# Antibody Fv variants against a DUF2849 domain-containing protein

Target, a DUF2849 domain-containing protein from Alphaproteobacteria: MNDVTEDCSEYVVTANEVLSGDTVFRAADDEWVRGIDAAAVLKCEDTGFVALGEAQKDEHANIVMGAYLVEVSREGGAIRPVHIRERIRALGPTVRADLARAAQGFSTSEVVDQ

Starting Fv, numbered sequentially along each chain: VH: QVQLQESGPGLVAPSQSLSITCTVSGFSLTSYAVNWVRQPPGKGLEWLGMILASGRTFYNSALKSRLSISKDNSKSQVFLKMNSLHTDDTARYYCARTWKFTMGYWGQGTTLTVSS VL: DIVLTQSPASLSASVGETVTITCRASGNIGYNLAWYQQKQGKSPQLLVYSADNLRDGVPSRFSGSGSGTQYSLKINSLQPEDFGSYYCQHHYGYSTTFGGGTKLEIK

Predicted starting complex, target first:
């Protein structure tokens, strides 16, 4: 095996639903869901390029807008964006408030407040 | 160490076809996509197309009718073919491997001159 | 297709100055924007990926910012080796395009 690294990062496709403006994520079978934990996780670049191209068809059909890939990781089995801005977009302030309240008695992936 | 190197004919007459080979090392073509980009003298970069690890291809829509990208995984080679050459196709041609959906590794490029 | 408009097309600056180059996308591309540096006679080199992530080995005086349709590359404390051309590039969906480029000349 050649010494090739870092290329199997994980991604999800996200967009905004045109009618509501809500943040959505692409699930299996071409559905759009509001919970990131229901999103299809795409491994490595090929699946990412293909999935993004399929999402653009829904963008051209005015179902969603601004489709793009977000790098994610697994934190206790949960799908979490790597970058804080995307994490807030996915989880919202209410989810962060719940995590902050829970963190008074816990110390886990709640460091998402990064 | 990831390396890419382009080789081509250098000089071609108008209306003929171009064939450029990108020879890669330090990675497998079954794991990474490769892009083709050109740059006319004194001008900017123009994306031509790419071939995915799976072999699927995508092309610049303005040039799609004249382009063909293929590869031979066992020889670690990617091929760019362009038909119906015009003097405006004179450029330096690069191949580049993807990295985080960008072009993270570039060849040195090879110059094609289209001249009668 | 997404069109990227870079500005300025060229600029001159002195060593030690701070410069900003902008890239505007014709449609929302989120964070799918990269910046490249090309020195005279050389291949392009990736500087910034995903709008604001600096590639390892790139000097910290470079920074990217923006999302959606507006993006910037900032170079603090310009050095002699920074002159050359800079290109933005989107990697949105099946295709990609480059901006028209910005030529940076050191006075």

All structures and binding outcomes here come from computation, not experiment.

## Heavy-chain L to F at position 52

This CDR-H2 change is predicted to be tolerated. Leucine rests against the target's D46 and F49, and phenylalanine also reaches E45. Heavy-chain A53 loses its backbone hydrogen bond to D46, perhaps offsetting that gain. The starting Fv remains the working design.

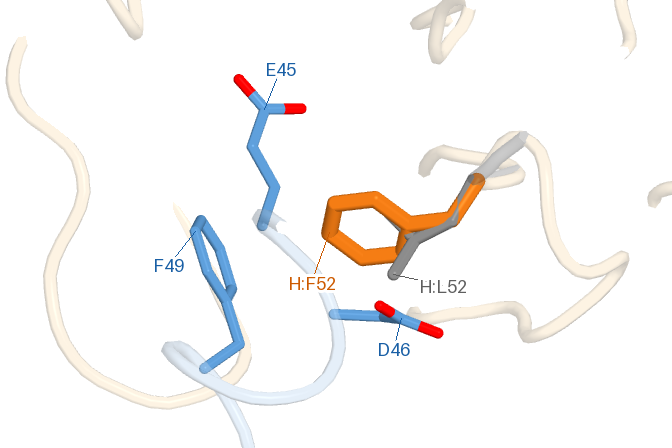
Heavy-chain L to F at position 52 near target E45, D46 and F49, with the old side chain gray, the new one orange and the target blue. In every panel, a dashed line is a polar contact in that particular model; only those that persist from model to model count as bonds in the text.

## Heavy-chain R to K at position 97; light-chain Y to H at position 94

The calculation is indifferent to this pair, which is not kept. Neither residue at heavy-chain 97 engages the target steadily. In CDR-L3, histidine preserves tyrosine's contact with target G53 and adds a hydrogen bond to Q56, without evident benefit.

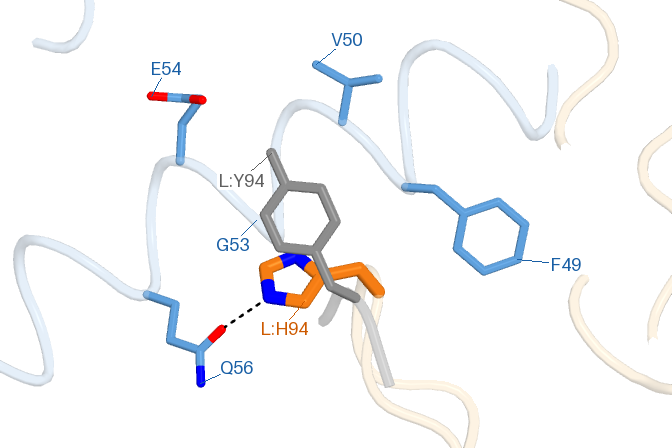
Light-chain Y to H at position 94 near target F49, G53 and Q56.

## Heavy-chain L to K at position 52; light-chain G to D at 30, Y to T at 92 and Y to N at 94

This variant is predicted to be severely damaging and is dropped. It cannot be placed reliably on the target, so no single change can be blamed. It gives up the leucine beside target F49 and both CDR-L3 tyrosines, including Y92, which hydrogen-bonds to target E59 and the A67 backbone.

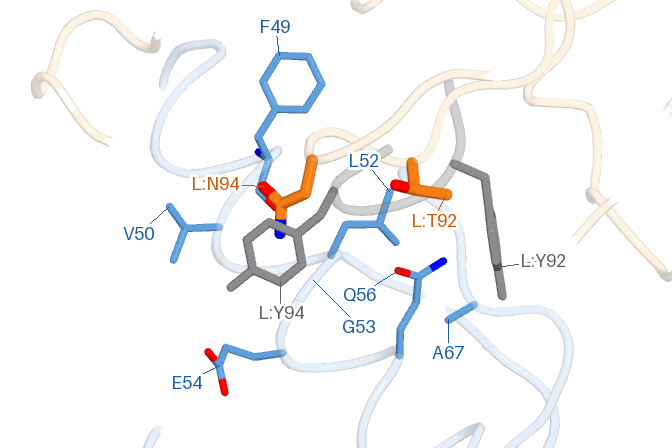
Light-chain Y to T at position 92 and Y to N at 94, overlaid on the earlier pose near target G53, Q56 and A67.

## Heavy-chain T to N at position 98; light-chain Y to F at position 94

Both changes together are predicted to be tolerated, and the working design stays. In CDR-H3, asparagine keeps threonine's hydrogen bond to target E45 but leaves F49. Light-chain F94 touches target F49 as well as G53, suggesting that the tyrosine hydroxyl is dispensable.

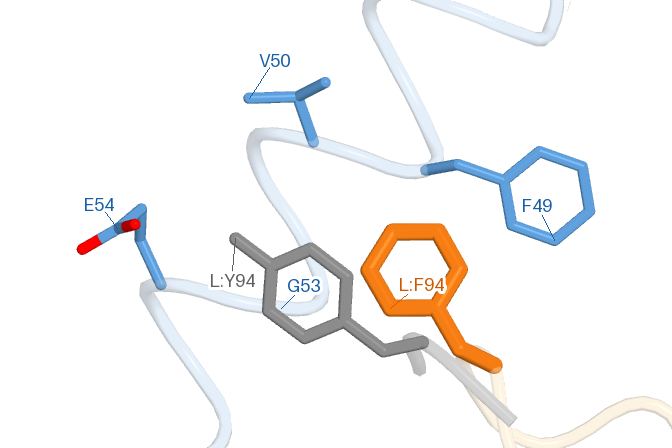
Light-chain Y to F at position 94 near target F49 and G53.

## Heavy-chain A to S at position 53, R to K at 56 and W to F at 99; light-chain N to Q at position 32

The calculation neither favors nor disfavors this set, and it is left behind. Heavy-chain S53 gains a hydrogen bond to target D46 while neighboring S54 loses one, apparently an even trade. Heavy-chain 56 and 99 remain peripheral, and light-chain Q32 settles against target Y68.

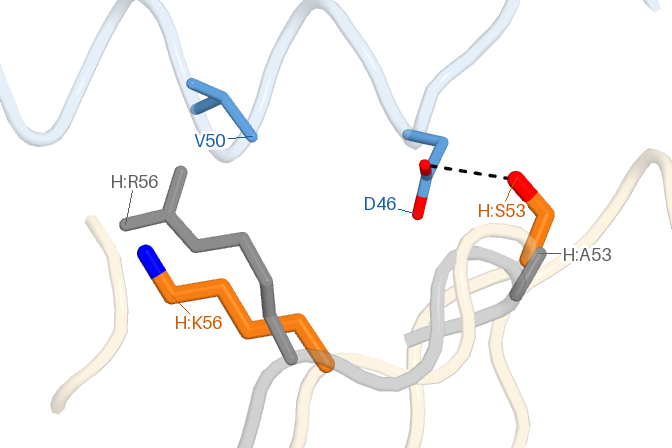
Heavy-chain A to S at position 53 and R to K at 56 near target D46 and V50.

## Heavy-chain L to R at position 52

Arginine is disfavored by the calculation, so leucine stays. The variant has no dependable pose. Although target D46 offers an opposite charge, a long, charged side chain probably suits the adjacent F49 ring less well than leucine or phenylalanine does.

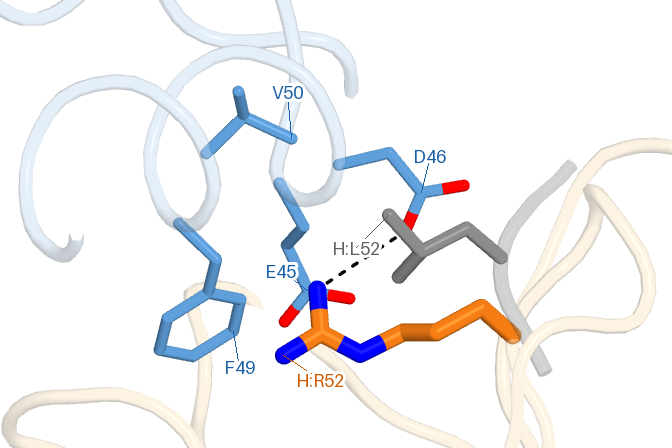
Heavy-chain L to R at position 52 near target D46 and F49.

## Heavy-chain L to H at position 52; light-chain G to P at position 93

The calculation strongly disfavors this pair, which is discarded. No trustworthy complex emerges. Histidine brings polarity beside target F49, while proline restricts the CDR-L3 backbone where glycine skims target F49, L52, G53 and Q56. Either could be responsible.

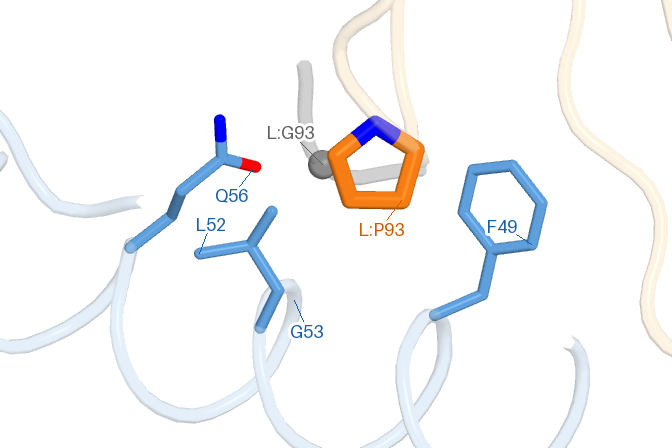
Light-chain G to P at position 93 near target F49, L52, G53 and Q56.

## Heavy-chain T to N at position 98

Alone, this change is predicted to be tolerated, and it is not adopted. Asparagine still touches target E45, but threonine's hydrogen bond to it and contact with F49 are gone. Heavy-chain K100 gains a salt bridge to target E71, which may compensate.

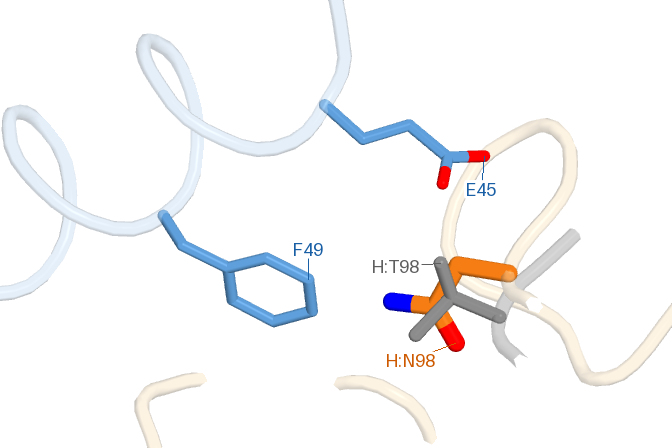
Heavy-chain T to N at position 98 near target E45 and F49.

## Light-chain N to I at position 53 and Y to W at position 94

This pair is predicted to be advantageous and enters the working design. In CDR-L2, isoleucine lies against target H83, which asparagine only grazes. Tryptophan extends along the target helix from G53 to E54 and hydrogen-bonds to the backbone at F49 and V50. Glycine's lack of a side chain plausibly leaves room for the large ring, though the two changes cannot be credited separately.

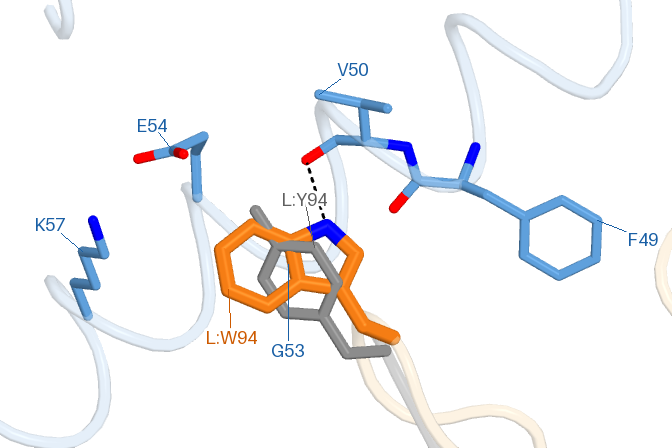
Light-chain Y to W at position 94 near target F49, V50, G53 and E54.

## Light-chain T to Y at position 96

The calculation strongly favors this CDR-L3 change, and it is carried forward. Threonine has no lasting target contact, whereas tyrosine reaches F49. Heavy-chain F58 and light-chain W94 now meet F49 too, and W94 also reaches target K57. Enclosing F49 in aromatic rings likely outweighs the losses, which include a hydrogen bond from heavy-chain S54 to target D46.

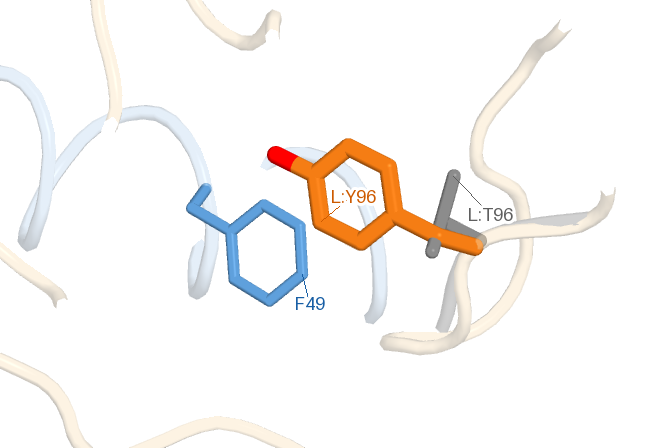
Light-chain T to Y at position 96 near target F49.

## Light-chain Y to H at position 31, S to N at 50, D to E at 52 and Y to E at 92

These changes are predicted to be highly damaging and are not kept. H31 hydrogen-bonds to target Y68 and R85, and E52 preserves aspartate's salt bridge to R85, but position 50 loses its backbone hydrogen bond to that arginine. E92 puts an acid near target E59, a possible repulsion. The pose shifts, separating heavy-chain F58 from target F49.

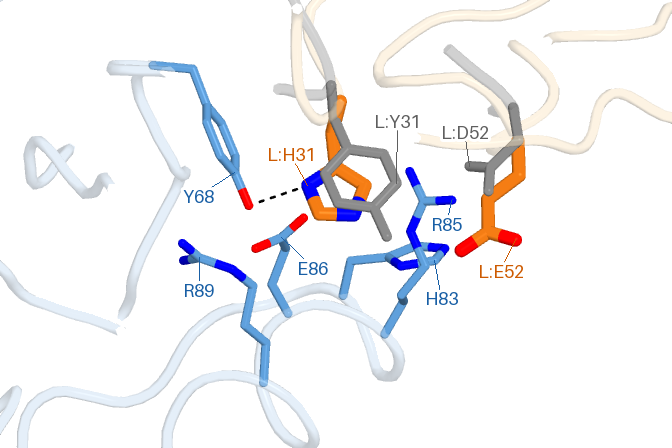
Light-chain Y to H at position 31 and D to E at 52 near target Y68, R85 and E86.

## Heavy-chain F to Y at position 58; light-chain G to D at 30, Y to E at 31 and Y to I at 92

This variant is heavily disfavored by the calculation and set aside. Its placement is too uncertain to assign contacts. It removes the light-chain rings that meet target Y68, R85 and Q56, and adds a hydroxyl to the heavy-chain ring beside F49. The new CDR-L1 acids might also repel target E86.

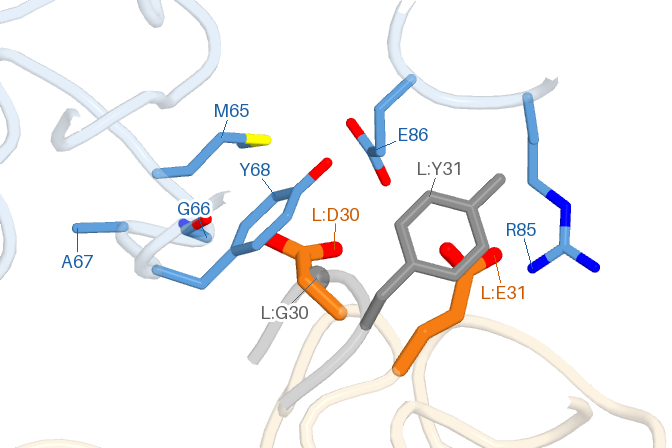
Light-chain Y to E at position 31 and G to D at 30 near target G66, Y68, R85 and E86.

## Heavy-chain A to Y at position 33 and F to I at position 101

The pair is predicted to be damaging, leaving the working design unchanged. In CDR-H1, tyrosine reaches target E45, D46 and F49, where alanine only brushes D46. In CDR-H3, isoleucine retains target Y11, E45 and L69 but loses F49. The missing ring may be the cost, although crowding by tyrosine is also possible.

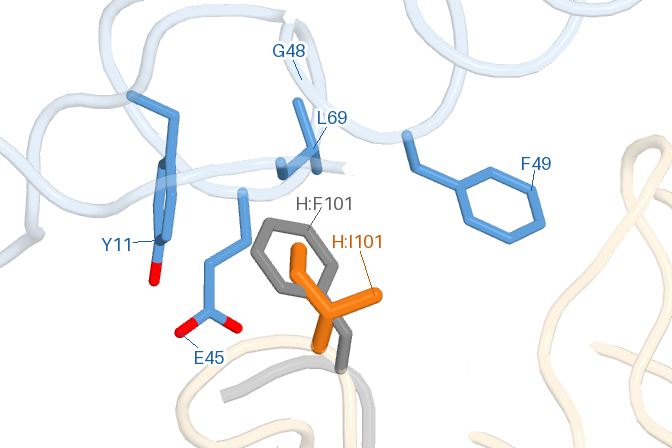
Heavy-chain F to I at position 101 near target Y11, E45, F49 and L69.

## Light-chain Y to R at position 31

Arginine in this CDR-L1 position is predicted to be tolerated, and the working design stays. It keeps tyrosine's contacts with target Y68 and R85 and forms a salt bridge to E86. Its charge also sits close to that of R85, so attraction and repulsion may cancel.

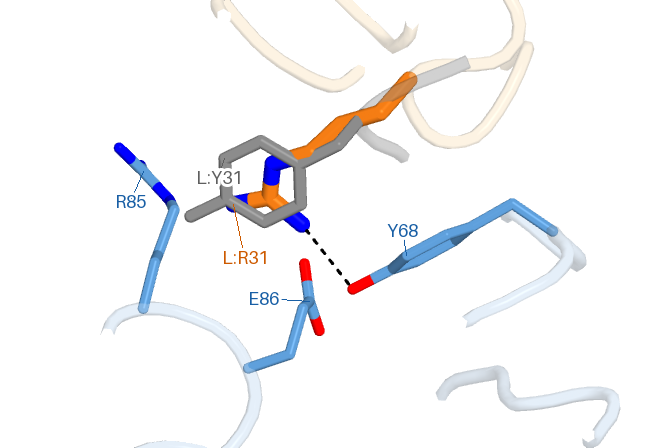
Light-chain Y to R at position 31 near target Y68, R85 and E86.

## Heavy-chain F to Y at position 101; light-chain Y to R at position 31

This combination is disfavored by the calculation and dropped. Light-chain R31 makes the same contacts as when tolerated alone, which points to heavy-chain Y101. Tyrosine keeps all of phenylalanine's contacts and adds target G48, so contacts alone do not explain the decline. Its hydroxyl may be poorly accommodated among target Y11, F49 and L69.

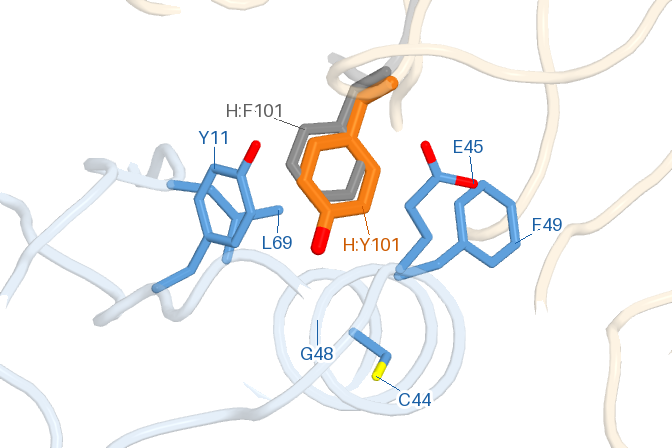
Heavy-chain F to Y at position 101 near target Y11, G48, F49 and L69.

## Heavy-chain L to Y at position 52; light-chain S to W at position 50

A severely damaging effect is predicted, and neither change is kept. The model finds no convincing pose. Tyrosine adds bulk and a hydroxyl beside target D46, while tryptophan replaces a small CDR-L2 residue whose backbone hydrogen-bonds to target R85. Crowding at either site is plausible.

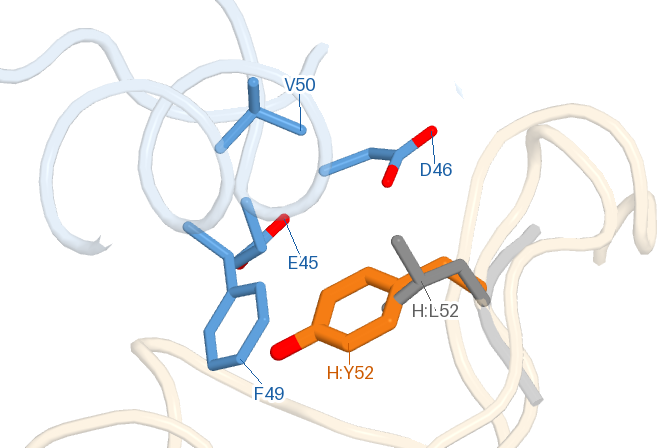
Heavy-chain L to Y at position 52 near target D46 and F49.

## Heavy-chain L to I at position 52; light-chain Y to F at position 92

The calculation strongly disfavors these conservative changes, and both are discarded. Heavy-chain I52 touches target F49 instead of D46. Light-chain F92 leaves target Q56 and only grazes E59 and G66. The pose moves, and heavy-chain K100 loses its backbone hydrogen bond to target E45. Isoleucine's branching or the missing hydroxyl could be the cause.

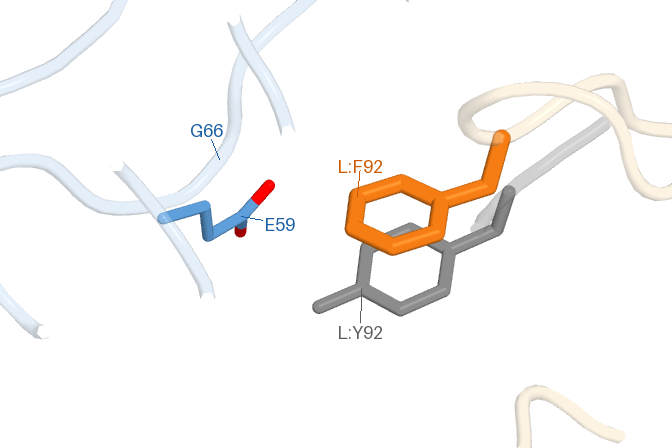
Light-chain Y to F at position 92 near target E59 and G66, with the old binder overlaid on the new pose.

## Heavy-chain W to D at position 99 and T to S at 102; light-chain Y to R at 31 and S to T at 95

This variant is favored by the calculation and becomes the working design. Light-chain R31 lies against target Y68, still near the like charge of R85. Light-chain N32 gains a hydrogen bond to the target's A67 backbone, and light-chain Y92 regains one to E59. The other changed residues have little or no target contact, and R31 alone is neutral, so the source of the gain is unclear.

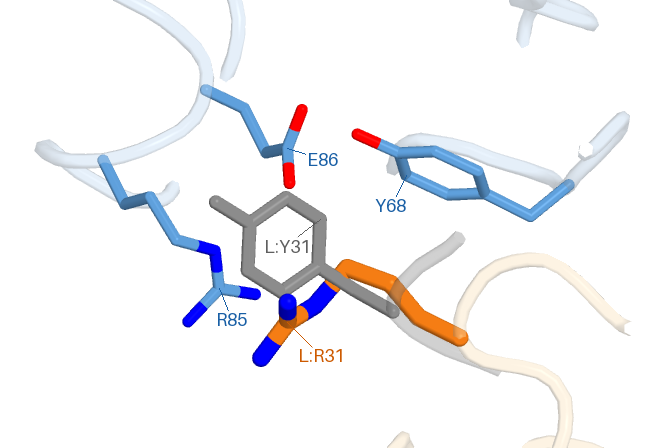
Light-chain Y to R at position 31 near target Y68, R85 and E86.

## The resulting design

The best design overall, strongly favored over the start and with a confidently predicted interface, is: VH: QVQLQESGPGLVAPSQSLSITCTVSGFSLTSYAVNWVRQPPGKGLEWLGMILASGRTFYNSALKSRLSISKDNSKSQVFLKMNSLHTDDTARYYCARTDKFSMGYWGQGTTLTVSS VL: DIVLTQSPASLSASVGETVTITCRASGNIGRNLAWYQQKQGKSPQLLVYSADILRDGVPSRFSGSGSGTQYSLKINSLQPEDFGSYYCQHHYGWTYTFGGGTKLEIK

It carries heavy-chain D99 and S102 and light-chain R31, I53, W94, T95 and Y96.

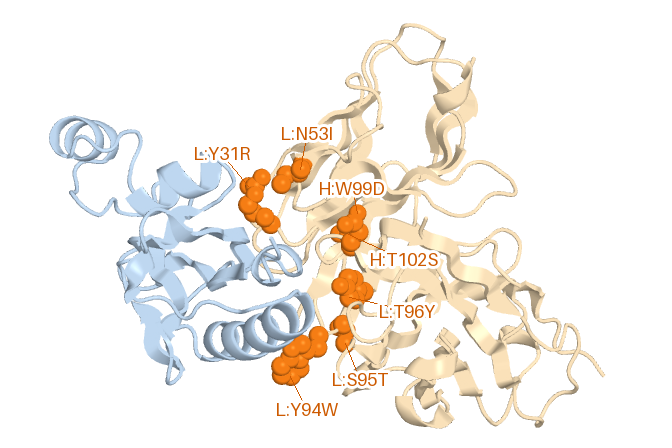
The final complex, with the target pale blue, the binder pale orange and the changed side chains as orange spheres.

## What the target wants from a binder

The predictions favor a largely aromatic enclosure for target F49, supplied by heavy-chain M50, L52, F58 and F101 and light-chain H91, W94 and Y96. Tyrosine at light-chain 96 gives the clearest single gain. Tryptophan at light-chain 94, along the target helix, and isoleucine at light-chain 53, against target H83, are favored as a pair.

Around this core, polar groups meet the target's charges. Heavy-chain T98 and the K100 backbone hydrogen-bond to E45, and the heavy-chain A53 and S54 backbones to D46. Heavy-chain K100 pairs with target E71, and light-chain D52 with R85.

The predictions favor leucine or phenylalanine over arginine at heavy-chain 52, and phenylalanine over tyrosine or isoleucine at heavy-chain 101. They also support keeping light-chain Y92 beside target Q56 and E59, and avoiding CDR-L1 acids, proline at light-chain 93 and bulk at light-chain 50. Apart from the comparison at heavy-chain 52, these cautions rest on variants with several changes and are less certain.